A binder to this site on a winged helix-turn-helix transcriptional regulator from Bacteroidota faced a surface of mixed chemistry. Aliphatic side chains, which gain from being buried, lay among glutamates and lysines, which are costly to strip of water, on a largely helical patch bordered by loops.

Target sequence: MGGAIESLTERQVEILELIKENNKIAYREVAQRLEINNSAVQAHFDTLKEKDIIERIGDTRGYWKILKR

The starting design was a nanobody (VHH) that could not be placed on the target with confidence: EVQLVESGGGLVQAGESLRLSCAASGSTFHIRLIGWYRQPPGKQREGVAAIILGILILYAESVKGRFAISKANAKNTVYLQMNSLRPEDTAVYYCKVMLRGTEYWGQGTQVTVSS

Backbone model:
Amino acid sequence: MGGAIESLTERQVEILELIKENNKIAYREVAQRLEINNSAVQAHFDTLKEKDIIERIGDTRGYWKILKR
Amino acid sequence: EVQLVESGGGLVQAGESLRLSCAASGSTFHIRLIGWYRQPPGKQREGVAAIILGILILYAESVKGRFAISKANAKNTVYLQMNSLRPEDTAVYYCKVMLRGTEYWGQGTQVTVSS
């Protein structure tokens, strides 16, 4: 299996860009801006978390942290 | 439009180092990703190292601790320092940039590591 770079899609980079703009962005807003459904957004976030690219800091009132490696 | 020119490849012995350079020119605003990919003989192109959104650096697991990516913003140049080279690092190395909806590739530079 390739590294994290090989598994990142353009869609996942777009999500990272949205998090950089607003680290409290809601899945609903991501879905609206990328014109995909909420379940697709959730799957992308799950993948980014699984690969240790983002981390949720706090609960529903928290924010997304992009992990430097 | 973006043009990418790689340089710095060559033939080296295992354990030696090389530094690759990628000079970017043209419309370089809004770069989402800039990085290095490689295609080993008879294999698919694979990612090596990238800088994403100017804040995230990712490496392929096989090169962590040996390779280092850096960017000289004043020169629009990205470097890949390759240390402790192994024969399995032999490949054509390509520079890539990703913009919104578009990606550009350089011509590639050959790196050959002999045992």

The structures here were computed, so every effect on binding is a prediction and none is a measurement. Residues are numbered sequentially along each chain, without an antibody numbering scheme.

## Mutant 1

Relative to the starting design, L33->F + I52->V + G54->D was predicted to bind better. A credible pose emerged, with binder F33 in CDR1 grazing target I5 and L8, and binder V52 in CDR2 grazing target L8, V13 and L16. Binder D54 had no consistent partner. A better fit to the aliphatic patch was plausible, although no single swap could be credited. All three were carried forward.

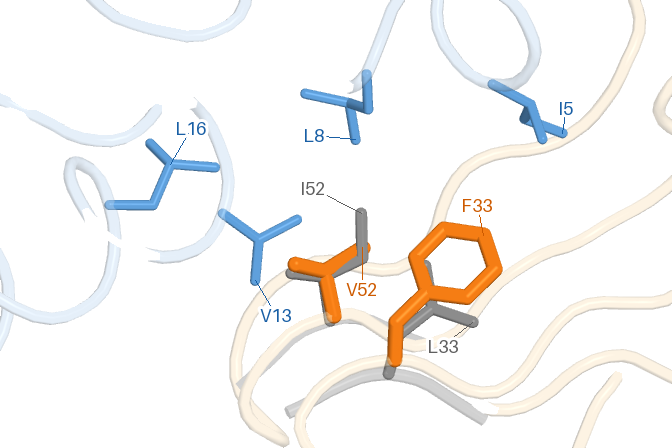
I52->V and L33->F, with old side chains in gray, new ones in orange, and target I5, L8, V13 and L16 in blue. Throughout, dashed lines are the polar contacts of just the one model drawn; the text counts only contacts that most of the models share.

## Mutant 2

Predicted binding worsened with F29->A + R32->L + T102->V. Binder R32 had rested against target V13 and E17 and formed salt bridges with E14 and E17. Binder T102 had only brushed target E10, and binder F29 had no lasting contact. With no reliable pose for the mutant, the loss could not be assigned to one swap, and none was kept.

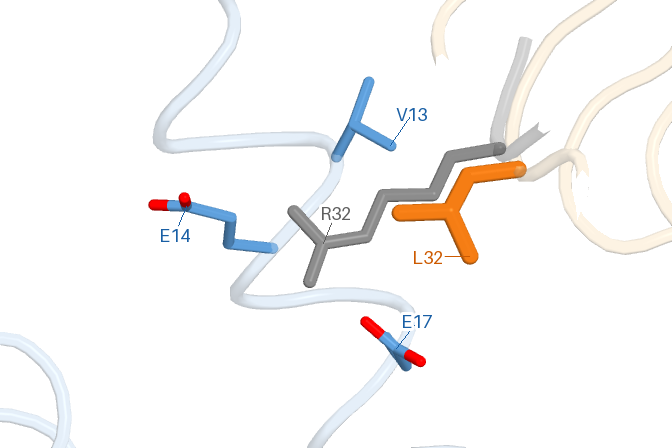
R32->L beside target V13, E14 and E17.

## Mutant 3

The L56->P + L58->I mutant was modelled as a far worse binder than the best design so far. Binder L56 had skimmed target I53, L67, K68 and R69, while binder L58 had packed against target A4 and I5. The mutant could not be placed reliably and was dropped. Proline restricts the backbone and isoleucine branches close to it, so either may have distorted CDR2.

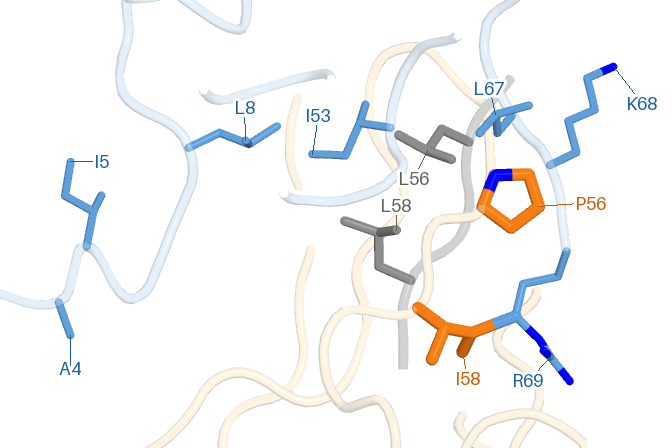
L56->P and L58->I among target A4, I5, L8, I53, L67, K68 and R69.

## Mutant 4

Relative to the best design so far, R32->S + A50->G + L56->V was predicted to bind far worse. Every swap shortened a contacting side chain. Serine could not reproduce the salt bridges to target E14 and E17, glycine lacked the methyl group that had met target I5, and valine had less reach toward the target's C-terminus. These losses may have added up, but no dependable pose remained to check, and the mutant was discarded.

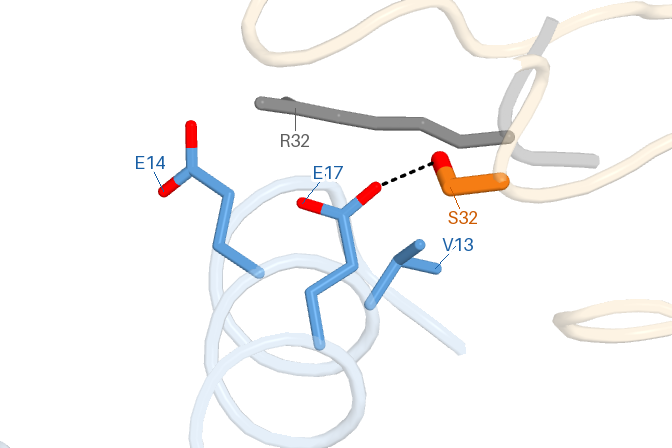
R32->S near target V13, E14 and E17.

## Mutant 5

Computed binding weakened with R32->N + L53->M. Binder L53 had lain against target L16 and E17, with a backbone hydrogen bond to target K20. Methionine offered a more flexible chain in its place, while asparagine removed the charge that had paired with the target's glutamates. The pose became uncertain, leaving their separate effects unresolved, and neither swap was retained.

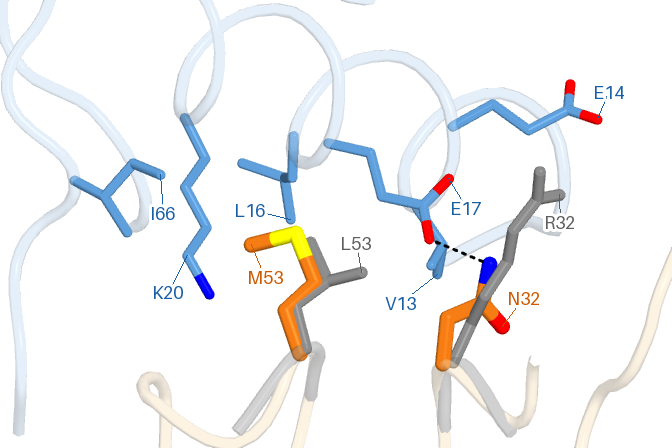
L53->M and R32->N with target V13, E14, L16, E17, K20 and I66.

## Mutant 6

The R32->K + T102->V + E103->D mutant was predicted to be about as good a binder as the best design so far. Binder K32 kept the packing and salt bridge with target E17 but lost arginine's contacts with target V13 and E14, which suggested that those were dispensable here. Neither V102 nor D103 in the binder's CDR3 engaged the target steadily. Mutant 1 remained the base.

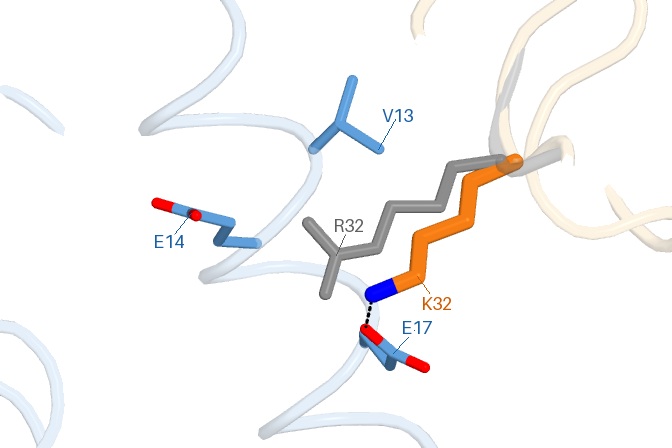
R32->K alongside target V13, E14 and E17.

## Mutant 7

Compared with the best design so far, A50->V + L53->N was expected to bind worse. Binder A50 had sat against target I5, where valine may have been too bulky. Asparagine put a polar amide where binder L53 had covered target L16 and E17, possibly a poor trade beside a leucine. No trustworthy pose was available to separate these explanations, and both swaps were dropped.

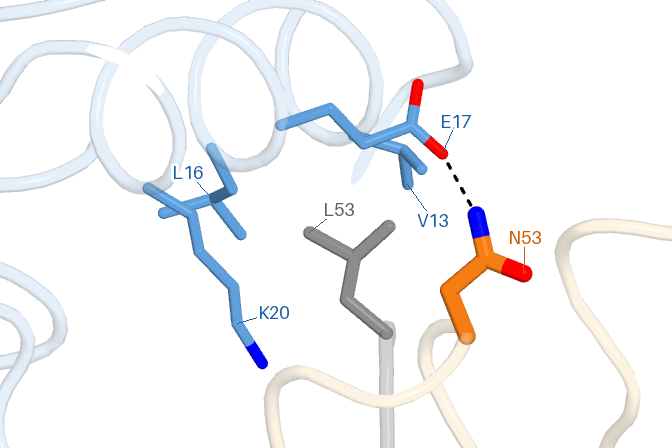
L53->N beside target V13, L16, E17 and K20.

## Mutant 8

Modelled binding worsened with L58->Y alone. Binder L58 had fitted against target A4 and I5, and with tyrosine the complex no longer had a clear arrangement. A larger, rigid ring ending in a hydroxyl probably suited this aliphatic spot less well. Leucine stayed.

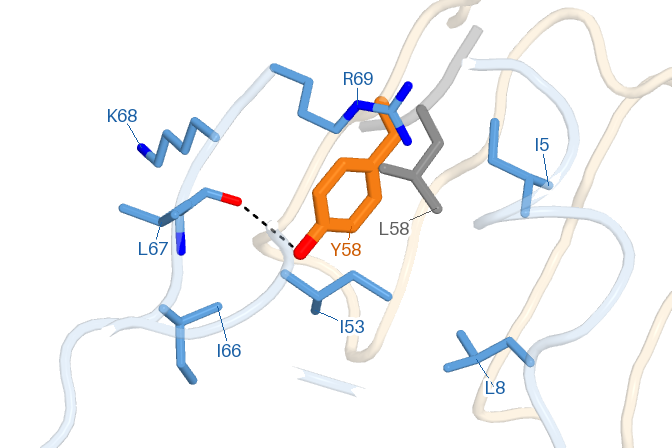
L58->Y with target I5, L8, I53 and I66 through R69.

## Mutant 9

The R32->L + L53->V mutant was predicted to be a better binder than the best design so far. Binder L32 gave up the salt bridges but still packed against target V13 and E17. Binder V53 preserved the contacts with target L16 and E17 and the backbone hydrogen bond to K20, and now packed against K20 too. Binder F33 also settled onto target V13.

Closer nonpolar packing may have outweighed the salt bridges, which often contribute little when exposed to water. Since R32->L had also appeared in the weaker mutant 2, the gain could be credited only to the pair. Both swaps were carried forward.

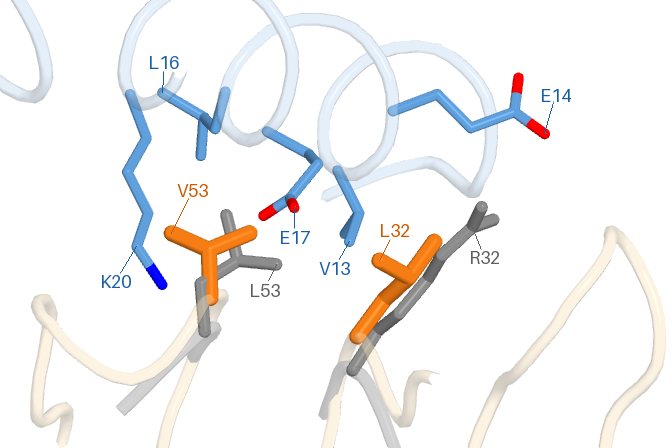
L53->V and R32->L near target V13, E14, L16, E17 and K20.

## Mutant 10

Relative to the best design so far, now mutant 9, F33->I + I57->E was predicted to bind far worse. Binder I33 still met target V13, and binder E57 grazed target R69 as isoleucine had. Binder I55 and L56 even gained packing on target K68 and I53, respectively. The contacts did not explain so large a loss, and both swaps were rejected.

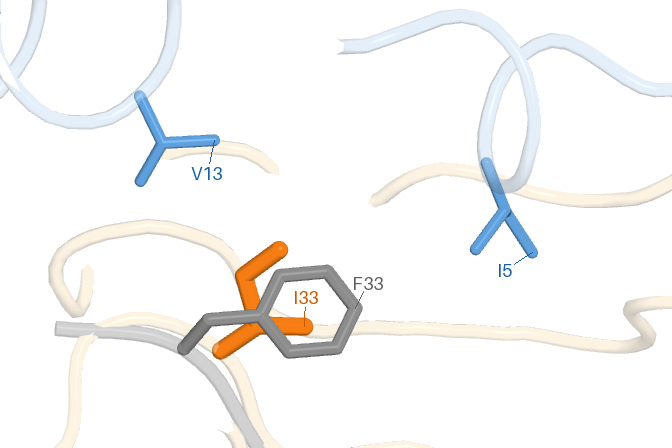
F33->I beside target I5 and V13.

## Mutant 11

Predicted binding roughly held with T102->V. Replacing the hydroxyl with a methyl group removed a glancing contact with target E10, while binder L56 gained packing on target I53. Binder position 102 therefore seemed peripheral, in agreement with mutant 6. The swap was not adopted.

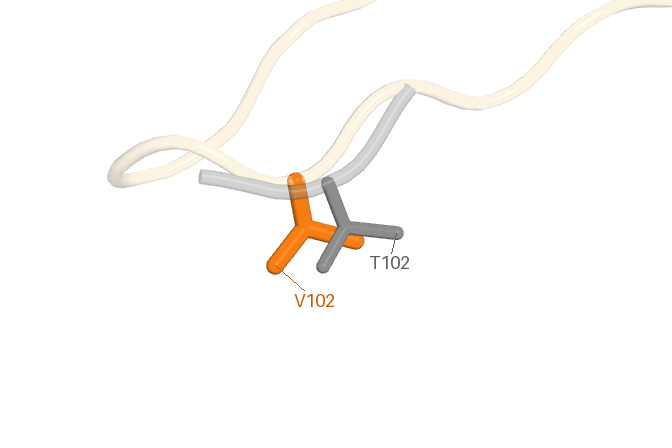
T102->V, with no target residue close enough to be drawn.

## Mutant 12

The L32->I + L56->P + L58->Y mutant was modelled as a far worse binder than the best design so far. Binder P56 met target K68 and made a backbone-to-backbone hydrogen bond with R69, while binder Y58 covered target A4 and I5. Binder F33, V52 and I55 also found new packing.

Along the target helix, however, binder I32 and V52 lost their packing on target V13, and binder V53 came away from target L16 and E17. The new contacts apparently could not make up for that grip, and the swaps were discarded.

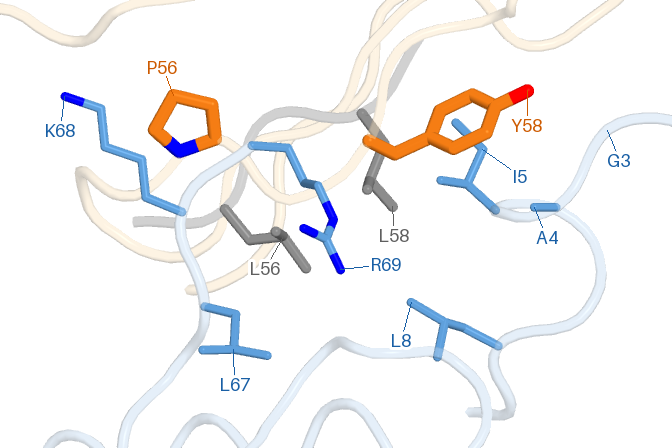
L58->Y and L56->P among target G3, A4, I5, L8, L67, K68 and R69.

## Mutant 13

Against the best design so far, M98->K was predicted to bind far worse. Binder M98 in CDR3 had packed against target E10 and V13, whereas the lysine mutant had no convincing pose. Although lysine might seem a natural partner for the glutamate, burying its charge beside the valine probably cost more than any pairing could return. Methionine was retained.

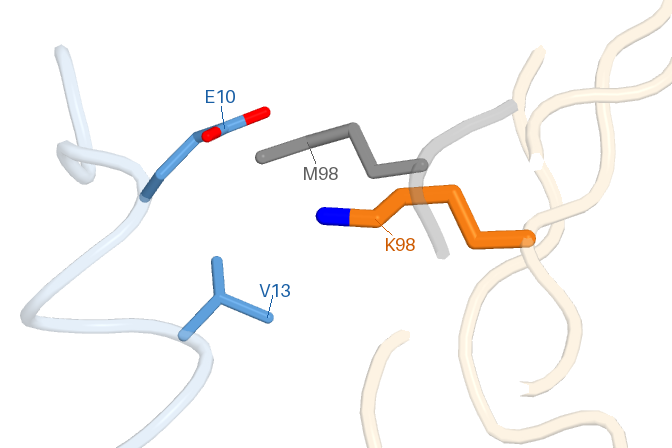
M98->K near target E10 and V13.

## Mutant 14

Computed binding worsened with D54->R + G101->N. Binder D54 had by now formed a salt bridge with target K20. Arginine paired with target E17 instead, but brought a positive charge close to that lysine. Binder N101 kept glycine's backbone hydrogen bond to target E10 and added one to E14. Repulsion was a plausible cause, though the swaps were not tested separately, and neither was kept.

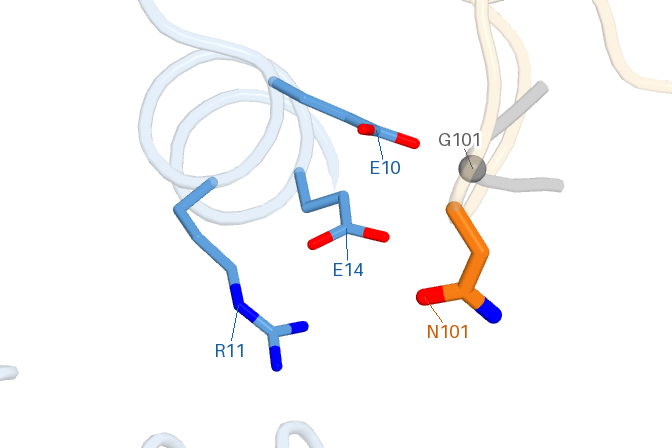
G101->N beside target E10, R11 and E14.

## Mutant 15

The L32->P + T102->I mutant was expected to bind about as well as the best design so far. Binder P32 preserved the packing on target V13 and E17, suggesting that a compact nonpolar ring could serve there, while binder I102 made no lasting contact.

Other shifts may have cancelled out. Binder I55 and L56 gained packing, but binder V52 left target V13, binder G101 lost its hydrogen bond to target E10, and binder E103 approached the like charge of that glutamate. Mutant 9 remained the base.

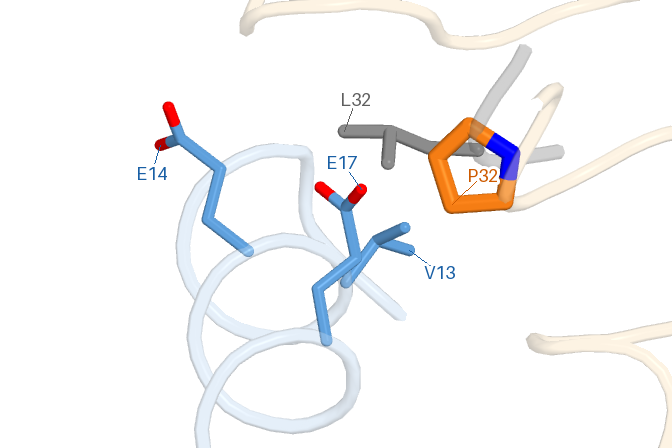
L32->P with target V13, E14 and E17.

## Mutant 16

Relative to the best design so far, H30->G + L32->K + T102->V was predicted to bind worse. Binder K32 restored a salt bridge with target E17, but lost target V13 and sat near the positive charge of target K20. That trade may have been unfavorable, although glycine at binder position 30, which had no steady partner before or after, could also have loosened CDR1. T102->V alone had been about neutral. None was adopted.

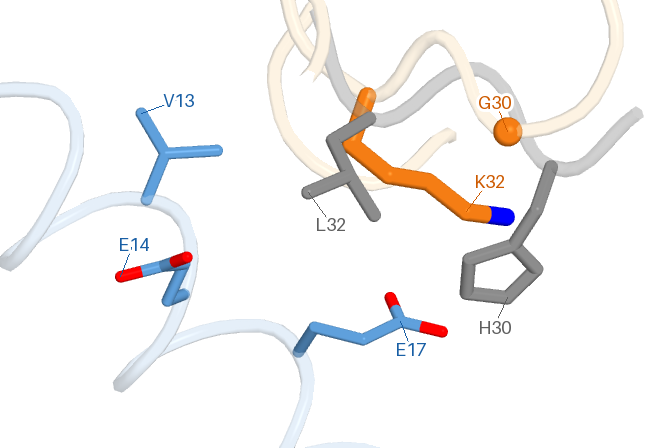
L32->K and H30->G with target V13, E14 and E17.

## Mutant 17

Modelled binding declined with F29->S + V53->L. Binder position 29 made no stable contact in either form. Binder L53 reached target V13 as well as L16 and E17, but lost both packing and hydrogen bonding with target K20. Binder L32 and F33 also lost their packing on target E17 and V13, respectively, though binder R100 gained a salt bridge with target E17. The longer leucine may have displaced its neighbors, and the pair was dropped.

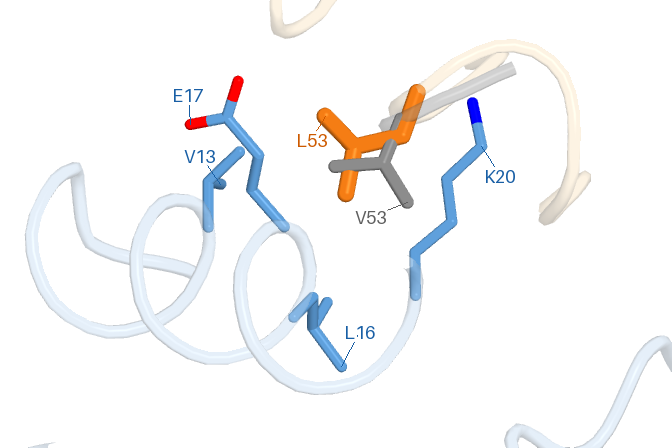
V53->L alongside target V13, L16, E17 and K20.

## Mutant 18

The R100->Y mutant was predicted to be a better binder than the best design so far. Binder R100 had merely brushed target E10, whereas tyrosine lay against target E14, E17 and L34. Binder L32 gained packing on target E14, binder G101 formed a backbone hydrogen bond to the same residue, and binder I55 met target K68.

Despite the acidic surroundings, a ring able to cover the glutamates' methylene groups and a leucine apparently offered more than a flexible positive charge. The swap was carried forward.

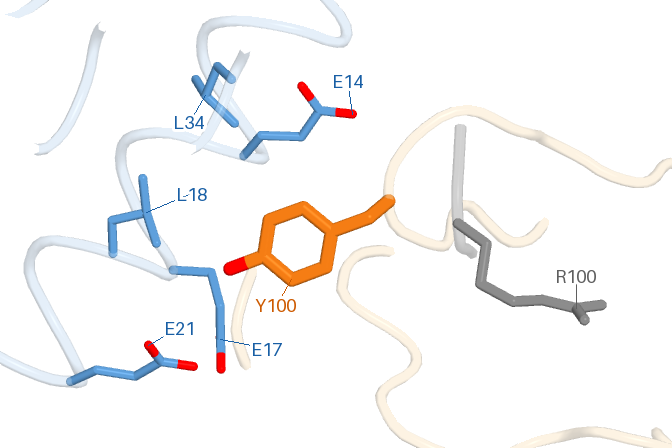
R100->Y among target E14, E17, L18, E21 and L34.

## Mutant 19

Compared with the best design so far, now mutant 18, L32->V + V53->W + L56->S was predicted to bind far worse. Tryptophan may have overfilled the space at target L16 and E17. Valine shortened the side chain that had met target E14 and E17, and serine removed the nonpolar cover for target I66. Without a reliable pose these effects could not be separated, and the mutant was set aside.

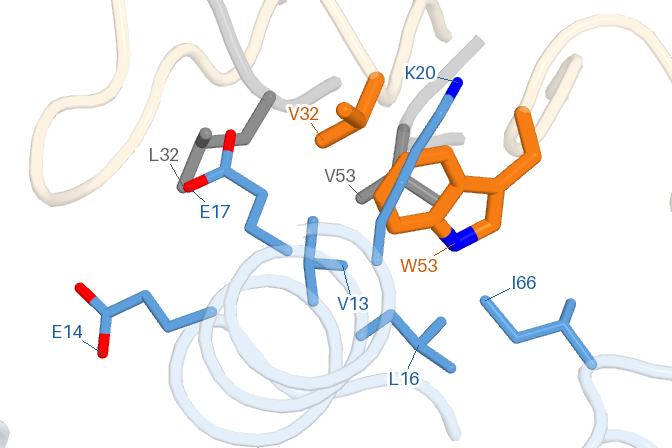
V53->W and L32->V near target V13, E14, L16, E17, K20 and I66.

## The resulting design

Mutant 18 was the best overall, with far better predicted binding than the start and an interface modelled with moderate confidence. It carried R32->L + L33->F + I52->V + L53->V + G54->D + R100->Y.

Final sequence: EVQLVESGGGLVQAGESLRLSCAASGSTFHILFIGWYRQPPGKQREGVAAIVVDILILYAESVKGRFAISKANAKNTVYLQMNSLRPEDTAVYYCKVMLYGTEYWGQGTQVTVSS

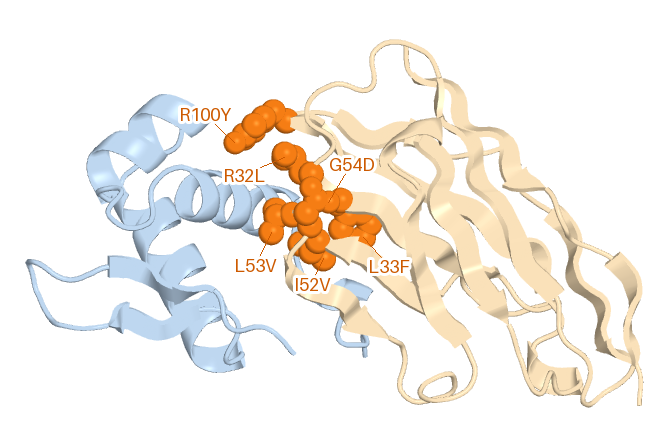
The whole final complex, with the target in pale blue, the binder in pale orange and side chains that differ from the start as orange spheres.

## What this target wants

The predictions favored nonpolar cover for the target helix around V13, L16 and E17. On the binder, that meant leucine at 32 (proline also appeared tolerated), phenylalanine at 33, compact valines at 52 and 53, methionine at 98 and tyrosine at 100. The last two had the clearest support, from single swaps. Around this center, binder F33, Y37, A50 and L58 enclosed target I5, while binder I55 and L56 met target I66.

The favored polar contacts were a salt bridge from binder D54 to target K20, and backbone hydrogen bonds from binder G47, V53 and G101 to target E6, K20 and E14, respectively. Binder position 102 appeared permissive.

The predictions argued directly against lysine at binder position 98 and tyrosine at 58. With less certainty, because the swaps came in groups, they disfavored bulky or polar residues at 53, arginine at 54, replacing L56, and F33->I + I57->E. Overall, they favored covering this acidic helix with well-fitted aliphatic and aromatic side chains over matching its glutamates with positive charges.